Scientist: The target is a DUF2283 domain-containing protein from Methanosarcina, possibly just one domain of it, and the binder is an antibody Fv. Residues are numbered sequentially along each chain.

Target: MQKGDRKQMSDFKREINLWNYDAETDILFFRDNRIKYHSSILLGDLIVELDETETPMGMELLNASVNFRISKTVLRNIKKISAEVDISKEEIKVKMKIFVISRNARIEKVSTAFGINDINLQPVQTAMVY

Starting design: VH: QVQLQESGPGLVKPSETLSLTCTVSGFSVSSSAWHWVRQAPGKGLEWLGVIFRNGKTFYNTPFTSRLTISVDTSKNQFSLKLSSVTAADTAVYYCARSYTQAFDHWGQGTLVTVSS VL: EIVLTQSPDFQSVTPKEKVTITCRASQSVGLYLHWYQQKPDQSPKLLIKHASTLESGIPSRFSGSGSGTDFTLTINSLEAEDAATYYCQQFSGRQWTFGQGTKLEIK

The predicted pose of the binder on its target:
């Protein structure tokens, strides 16, 4: 039996080590700043940053309070960020999660983005965690 | 330079199948997303569907029962079949390439008339 | 299903004037809104992608603005060759749809 019979893992795993939320522009930005930026793709309100191998390494989410359905004040105090990027031959799907604690309650919010892979990106799965 | 050229019969009888081919040059059909768009005389543009390099298709909802888009990578072509046509299917048919969801290259268009 | 409504349907315009065409989406499309020009008996030509990005080779008198549901194409100082039909186009939910078109004619 090969080791691959256990559980499936992402092709790439990134550590988010730089993030910022700007309430004036309502933009949430996060990336693995150790990875060199090469190019971007647009998925509605989401900009996905890619390295030279066209693998995700960062994100910029426009209208972040609307996309997460949460106040701008709460977005200033994010405790965790994660994202999963699934690039297939035909589609690009992104699932983003944020975690905050408000009034002793744990709040998890999810936002998704969707695009068409009409730019011939290679299929890859990438996980990003703060 | 990417070029697209539609080909096929200009006249189709009602209830028959409309069949068109788009020949792609200057770029591989295997590496992008390929669309059919039509325009009835004097009317606006109407998207019909898309095919990807893996053969996956998405169709405009009204056409899901009648429309088939296929790709032939050995000939660098993709094709349209629209079954059970009526006079309402008379239009100029365009093939097109999308890049970042915008149509950046178009064929010259071919008029297909549905008439007895 | 997302409907794009352009305004006006038709406009007769004088050369050198500023022309504004609007496109309203029935639901937000983010920045996934593109503009095309189609001259008589020709294929459509991409002018502007992602609301405001001018396609290479398009004259700078064309510009686009907007996001979400309300979008504008502007021709600043109309030229005679700009007489054409203009379409907006969106992508959402695996569907590409066009507005009904705006025809510009020269007076």
């Amino acid at each position: 039996m090969q080791k691959g019979d256990r559980k499936q893992m992402s092709d790439f795993k990134r550590e988010i080590n730089l993030w910022n939320y700007d309430a004036e522009t309502d933009i949430l930005f996060f990336r693995d700043n150790r990875i060199k930026y090469h190019s971007s793709i647009l998925l509605g309100d989401l900009i996905v940053e890619l390295d030279e191998t066209e693998t995700p390494m960062g994100m910029e989410l426009l209208n972040a309070s609307v996309n997460f359905r949460i106040s701008k004040t709460v977005l200033r105090n994010i405790k965790k960020i994660s994202a999963e990027v699934d690039i297939s031959k035909e589609e690009i799907k992104v699932k983003m999660k944020i975690f905050v604690i408000s009034r002793n309650a744990r709040i998890e919010k999810v936002s998704t983005a969707f695009g068409i892979n009409d730019i011939n990106l290679q299929p890859v799965q990438t996980a990003m965690v703060y | 330079q990417v070029q697209l050229q539609e080909s096929g019969p200009g006249l189709v009888k009602p209830s028959e199948t409309l069949s068109l081919t788009c020949t792609v040059s200057g770029f591989s059909v295997s590496s992008s997303a390929w669309h059919w768009v039509r325009q009835a005389p004097g009317k606006g543009l109407e998207w019909l569907g898309v095919i990807f390099r893996n053969g996956k298709t998405f169709y405009n909802t009204p056409f899901t029962s009648r429309l088939t888009i296929s790709v032939d990578t050995s000939k660098n072509q993709f094709s349209l079949k629209l079954s059970s046509v009526t006079a309402a299917d008379t239009a100029v048919y365009y093939c097109a390439r999308s890049y970042t969801q915008a149509f950046d290259h178009w064929g010259q268009g071919t008029l297909v008339t549905v008439s007895s | 299903e997302i409907v794009l409504t352009q305004s006006p349907d038709f406009q007769s315009v004088t050369p050198k004037e500023k022309v504004t065409i609007t496109c309203r989406a029935s639901q937000s499309v983010g920045l996934y809104l593109h503009w095309y020009q189609q001259k008589p008996d020709q294929s459509p030509k991409l002018l502007i992608k992602h609301a405001s990005t001018l396609e290479s080779g398009i004259p700078s008198r064309f510009s686009g603005s907007g996001s979400g549901t309300d979008f504008t194409l502007t021709i600043n100082s109309l030229e005679a060759e700009d007489a054409a039909t203009y379409y907006c186009q969106q992508f959402s939910g695996r569907q590409w749809t066009f507005g009904q078109g705006t025809k510009l004619e020269i007076k």

What is the site like?

Colleague: Its strands carry hydrophobic residues such as Leu42, Phe114 and Ile116, along with charged Glu91 and Lys93. Its loops add Gly44, Lys89, Glu90, Asp118 and Asn120, among others. Every structure and outcome we discuss is computed, not measured.

Scientist: The first step changes heavy lysine 56 to threonine, in CDR-H2. What happens?

Colleague: It comes out behind the start in the prediction, so lysine stays. Threonine is shorter and uncharged, but neither design has a reliable placement on the target, so no contact explains the result.

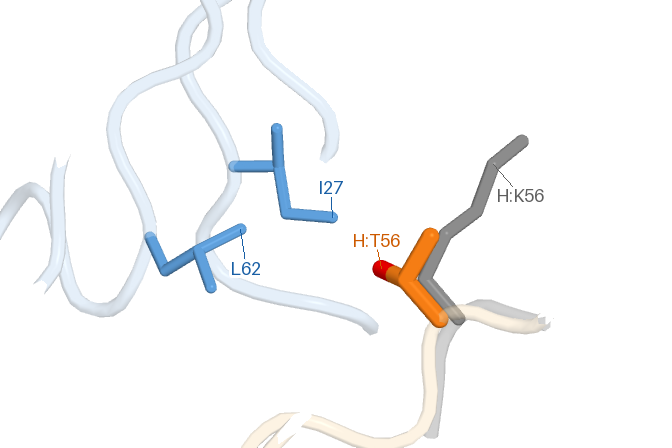
Heavy lysine 56 to threonine, with the old binder laid onto the new pose, the old side chain gray, the new one orange, and target Ile27 and Leu62 blue. Dashes in these pictures mark polar contacts in a single prediction; the description keeps to bonds found in a majority of the models.

Scientist: What about heavy phenylalanine 52 to methionine, in the same loop?

Colleague: That is a poorer predicted binder, and we keep the start. A flexible chain replaces an aromatic ring, but the binding arrangement remains too uncertain to interpret.

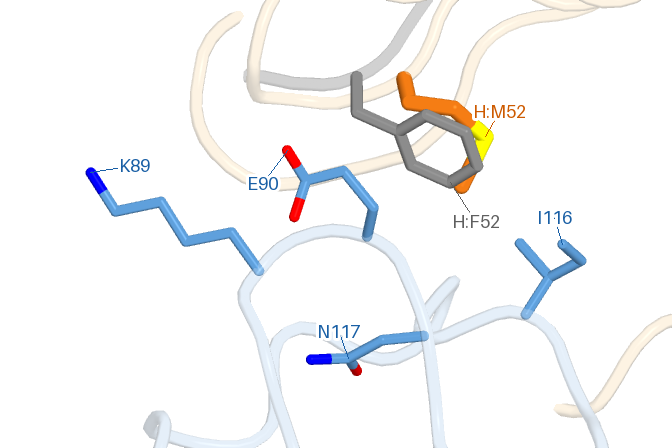
Heavy phenylalanine 52 to methionine, with target Lys89, Glu90, Ile116 and Asn117.

Scientist: And heavy glutamine 101 to arginine, in CDR-H3?

Colleague: Predicted affinity falls, so the mutation is dropped. It adds length and positive charge, though without a dependable pose I can't say what that charge meets.

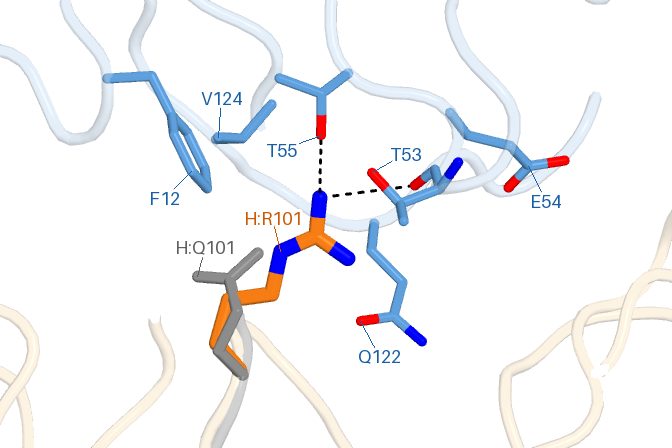
Heavy glutamine 101 to arginine, with the old binder laid onto the new pose and target residues including Phe12, Glu54 and Gln122.

Scientist: Suppose we change heavy glutamine 101 to histidine instead.

Colleague: The predicted effect is negative. Trading the amide for an imidazole ring leaves the placement unresolved and the cause unclear. The start remains the best design so far.

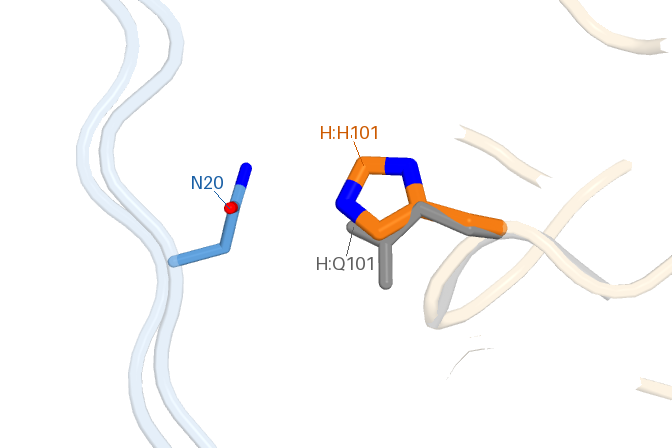
Heavy glutamine 101 to histidine, with the old binder laid onto the new pose and target Asn20.

Scientist: How does heavy phenylalanine 52 to leucine fare?

Colleague: It comes out ahead in the prediction and becomes the best design so far. The antibody now takes a well-defined position, with heavy Leu52 resting against target Glu90 and Ile116. Since methionine doesn't help, I infer that leucine's compact, branched shape matters more than hydrophobicity alone.

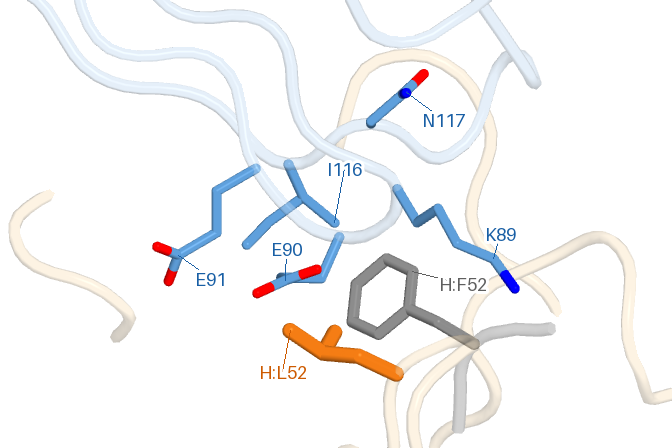
Heavy phenylalanine 52 to leucine, with target Lys89, Glu90, Glu91, Ile116 and Asn117.

Scientist: Next door in CDR-H2, what does heavy arginine 53 to glutamine do?

Colleague: Predicted affinity falls sharply, so arginine stays. Heavy Arg53 lies along target Lys89 and hydrogen-bonds to its backbone and to target Asn120. Glutamine removes a close pairing of positive charges with that lysine, yet the pose becomes uncertain. Arginine's reach and hydrogen bonds probably outweigh the repulsion.

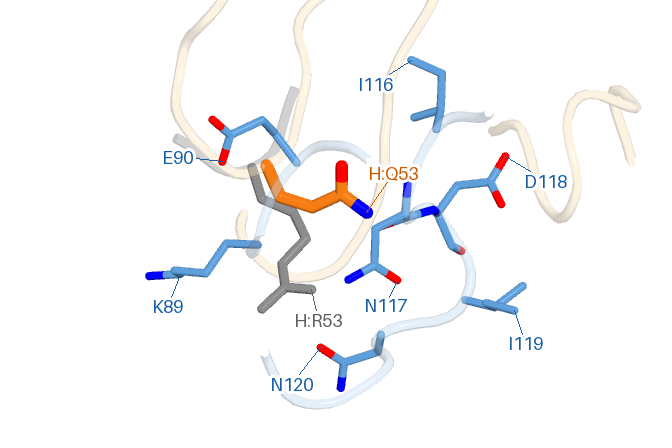
Heavy arginine 53 to glutamine, with the variant laid onto the earlier pose and target residues including Lys89, Glu90 and Asn120.

Scientist: Then take heavy tyrosine 99 to phenylalanine, in CDR-H3.

Colleague: This is a far poorer predicted binder, and we keep tyrosine. Heavy Tyr99 touches target Ile119 and uses its own backbone to hydrogen-bond to target Asp118. Phenylalanine could in principle do both, yet removing the hydroxyl leaves no trustworthy pose. The contacts don't explain so large a loss.

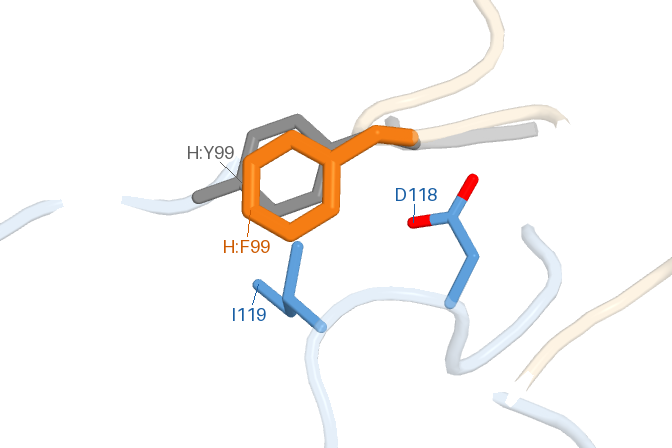
Heavy tyrosine 99 to phenylalanine, with target Asp118 and Ile119.

Scientist: What happens with light arginine 94 to tryptophan, in CDR-L3?

Colleague: It is predicted to diminish binding greatly, so it is set aside. Light Arg94 forms a salt bridge with target Glu91 and leans on target Phe114, although it sits near the like charge of target Lys93. With tryptophan, the antibody has no clear placement. The lost charge, the bulky ring or both may be responsible.

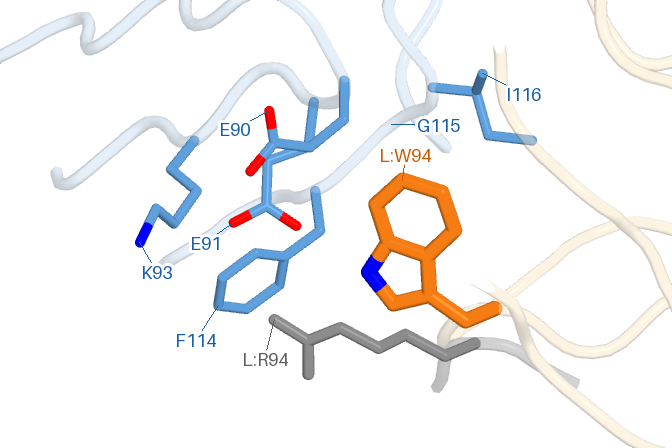
Light arginine 94 to tryptophan, with target residues including Glu91, Lys93 and Phe114.

Scientist: And light tyrosine 32 to glutamate, in CDR-L1?

Colleague: Predicted affinity rises, and this mutation joins heavy Leu52. The tyrosine covers target Leu42, Leu43 and Gly44 and hydrogen-bonds to the backbone of target Phe114. Glutamate gives up most of that, but stays against Gly44 and hydrogen-bonds to its backbone. Glycine leaves its backbone accessible, so a hydrogen-bond acceptor may suit this spot better than a broad ring.

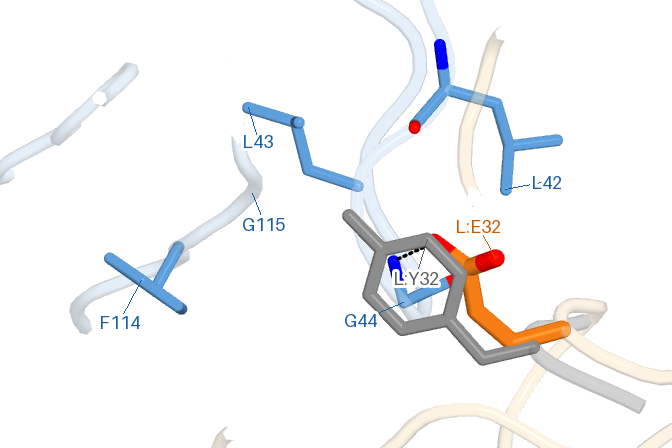
Light tyrosine 32 to glutamate, with target Leu42, Leu43, Gly44, Phe114 and Gly115.

Scientist: The next step is light tryptophan 96 to methionine, in CDR-L3. What is its effect?

Colleague: Predicted affinity is about level, so the best design so far keeps tryptophan. Light Trp96 touches target Ile116, whereas methionine finds no consistent partner. Light Phe91 picks up contact with Ile116, which may compensate. Meanwhile, heavy Ser32 loses its hydrogen bond to the target Asp118 backbone, and light Glu32 lets go of target Gly44, with no evident net cost.

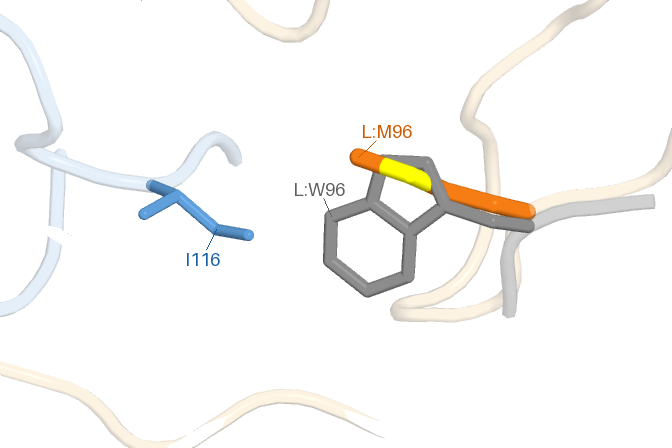
Light tryptophan 96 to methionine, with target Ile116.

Scientist: What about heavy threonine 100 to asparagine, in CDR-H3?

Colleague: That is a better predicted binder, and we carry it forward. Either residue hydrogen-bonds through its backbone to target Asp118, but asparagine also bonds to the backbone of target Leu42. Its amide reaches farther than threonine's hydroxyl, which plausibly lets it link these parts of the site.

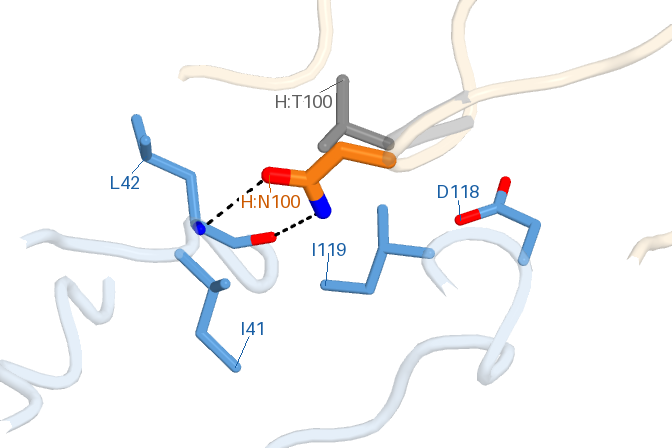
Heavy threonine 100 to asparagine, with target Ile41, Leu42, Asp118 and Ile119.

Scientist: Back in CDR-H2, how does heavy lysine 56 to tyrosine do?

Colleague: It comes out behind in the prediction, so lysine remains. Heavy Lys56 makes a salt bridge with target Glu91, while tyrosine makes no lasting contact with the target. A preference for positive charge here would also fit the earlier threonine result.

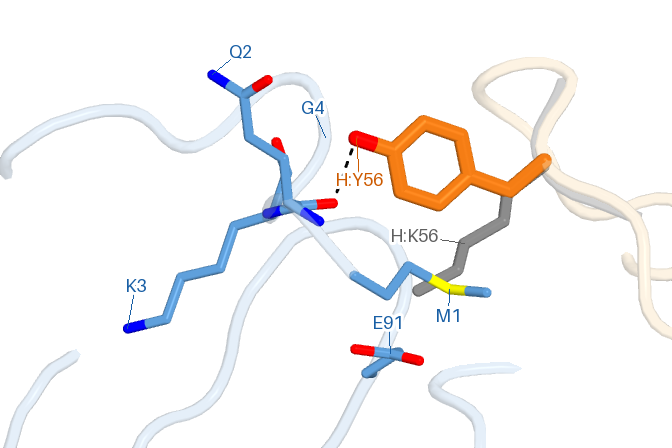
Heavy lysine 56 to tyrosine, with target Met1, Gln2, Lys3, Gly4 and Glu91.

Scientist: Suppose we change light arginine 94 to isoleucine.

Colleague: The predicted effect is strongly negative, and arginine stays. Isoleucine sits against target Phe114 and Gly115 but cannot form the salt bridge with target Glu91. Hydrogen bonds also disappear from heavy Ser32 and Tyr99 to target Asp118, and from heavy Asn100 to target Leu42. New packing, of heavy Asn100 against target Ile119 and light Glu32 against target Leu43, doesn't make up for it. Taken with tryptophan, this suggests that hydrophobic contact cannot replace the charge here.

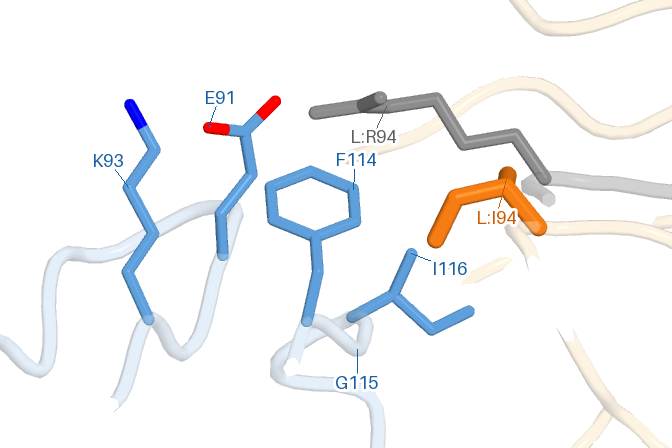
Light arginine 94 to isoleucine, with target Glu91, Lys93, Phe114, Gly115 and Ile116.

Scientist: What does heavy asparagine 54 to lysine do, in CDR-H2?

Colleague: It is predicted to boost binding and enters the best design so far. Asparagine touches target Glu90 and hydrogen-bonds to it. Lysine lies against both target Lys89 and Glu90, and bonds to Glu90 through its backbone instead. The backbones of heavy Gly55 and Lys56 now bond to Glu90 too, and heavy Lys56 settles against target Glu91. The new lysine forms no salt bridge, so the benefit may come from how the loop cradles the Glu90 carboxylate.

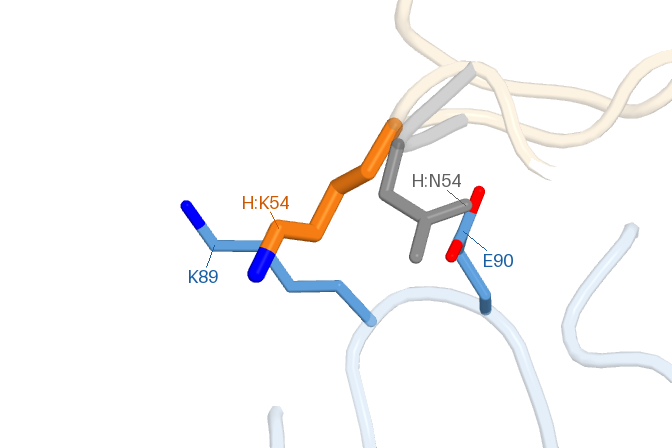
Heavy asparagine 54 to lysine, with target Lys89 and Glu90.

Scientist: In this setting, what about heavy leucine 52 to phenylalanine, the starting residue?

Colleague: It comes out far behind in the prediction, so leucine is retained. Both residues touch target Glu90 and Ile116, but their neighbours behave differently. With phenylalanine, heavy Arg53 loses its hydrogen bond to the target Lys89 backbone. Heavy Lys54 loses its bond and packing with Glu90 and approaches the positive charge of Lys89. Heavy Ala33 and Lys56 do gain contact with target Asp118 and Glu90, respectively, but the larger ring seems to disturb the loop's fit.

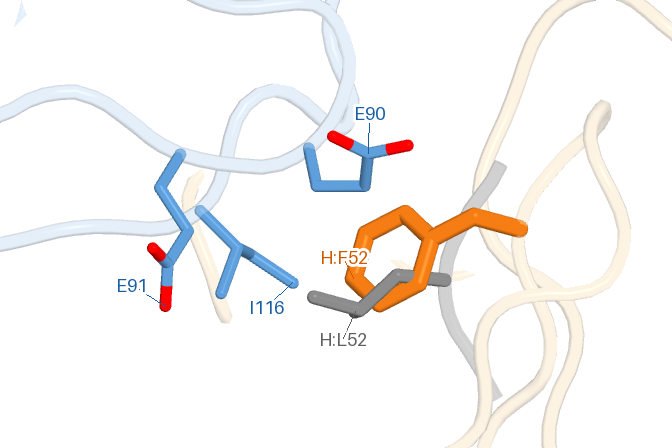
Heavy leucine 52 to phenylalanine, with target Glu90, Glu91 and Ile116.

Scientist: And light glutamate 32 to methionine?

Colleague: Predicted affinity falls, so we keep glutamate. Methionine touches target Leu42 and Gly44 but gives up the hydrogen bond to the Gly44 backbone. Heavy Asn100 and Gln101 also lose their bonds to the Leu42 backbone, although Asn100 gains contact with target Ile119. As with tyrosine, broader packing appears less useful here than a well-placed polar group.

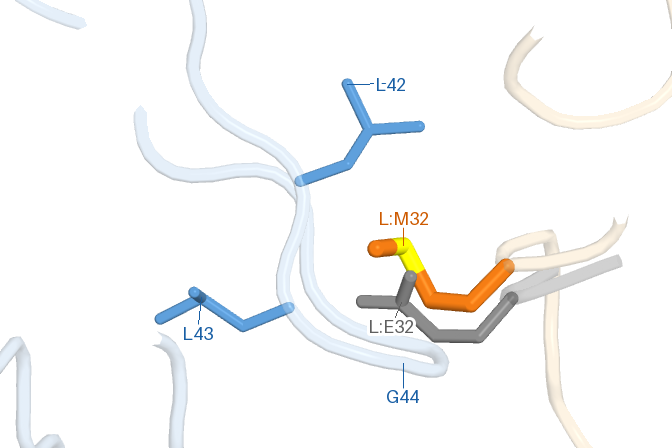
Light glutamate 32 to methionine, with target Leu42, Leu43 and Gly44.

Scientist: Which design is best overall?

Colleague: The one combining heavy phenylalanine 52 to leucine, heavy asparagine 54 to lysine, heavy threonine 100 to asparagine and light tyrosine 32 to glutamate. It is a far better predicted binder than the start, and its interface is modelled with confidence.

Final design: VH: QVQLQESGPGLVKPSETLSLTCTVSGFSVSSSAWHWVRQAPGKGLEWLGVILRKGKTFYNTPFTSRLTISVDTSKNQFSLKLSSVTAADTAVYYCARSYNQAFDHWGQGTLVTVSS VL: EIVLTQSPDFQSVTPKEKVTITCRASQSVGLELHWYQQKPDQSPKLLIKHASTLESGIPSRFSGSGSGTDFTLTINSLEAEDAATYYCQQFSGRQWTFGQGTKLEIK

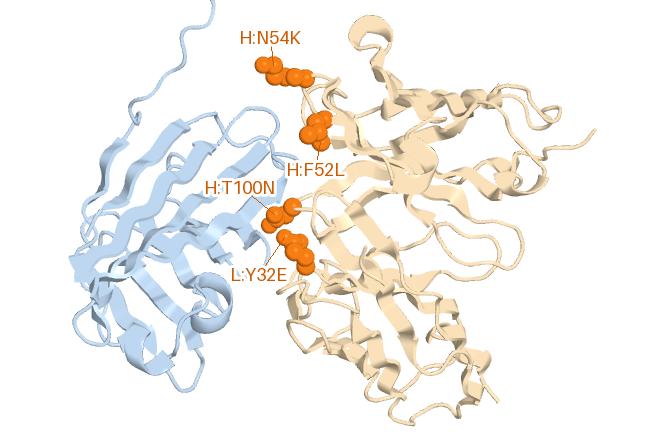
The whole final complex, with the target pale blue, the binder pale orange and the side chains that differ from the start as orange spheres.

Scientist: So what does this target want from a binder?

Colleague: Around target Lys89 and Glu90, the predictions favor a closely fitted CDR-H2: compact leucine at heavy 52, arginine at heavy 53 for its long reach and hydrogen bonds, and lysine at heavy 54, with the loop's backbone holding Glu90. They favor positive side chains at heavy 56 and light 94 to pair with target Glu91.

They also favor polar groups that meet the target's backbone: glutamate at light 32 for Gly44, asparagine at heavy 100 for Leu42, and glutamine at heavy 101 for Leu42 and Ile116. The CDR-H3 backbone holds target Asp118, and tyrosine is preferred at heavy 99, though the role of its hydroxyl is unclear. Light 96 tolerates either tryptophan or methionine.

The predictions argue against phenylalanine or methionine at heavy 52, glutamine at heavy 53, phenylalanine at heavy 99 and, on less certain structural grounds, arginine or histidine at heavy 101. More broadly, they disfavor trading this site's salt bridges and backbone hydrogen bonds for extra hydrophobic contact.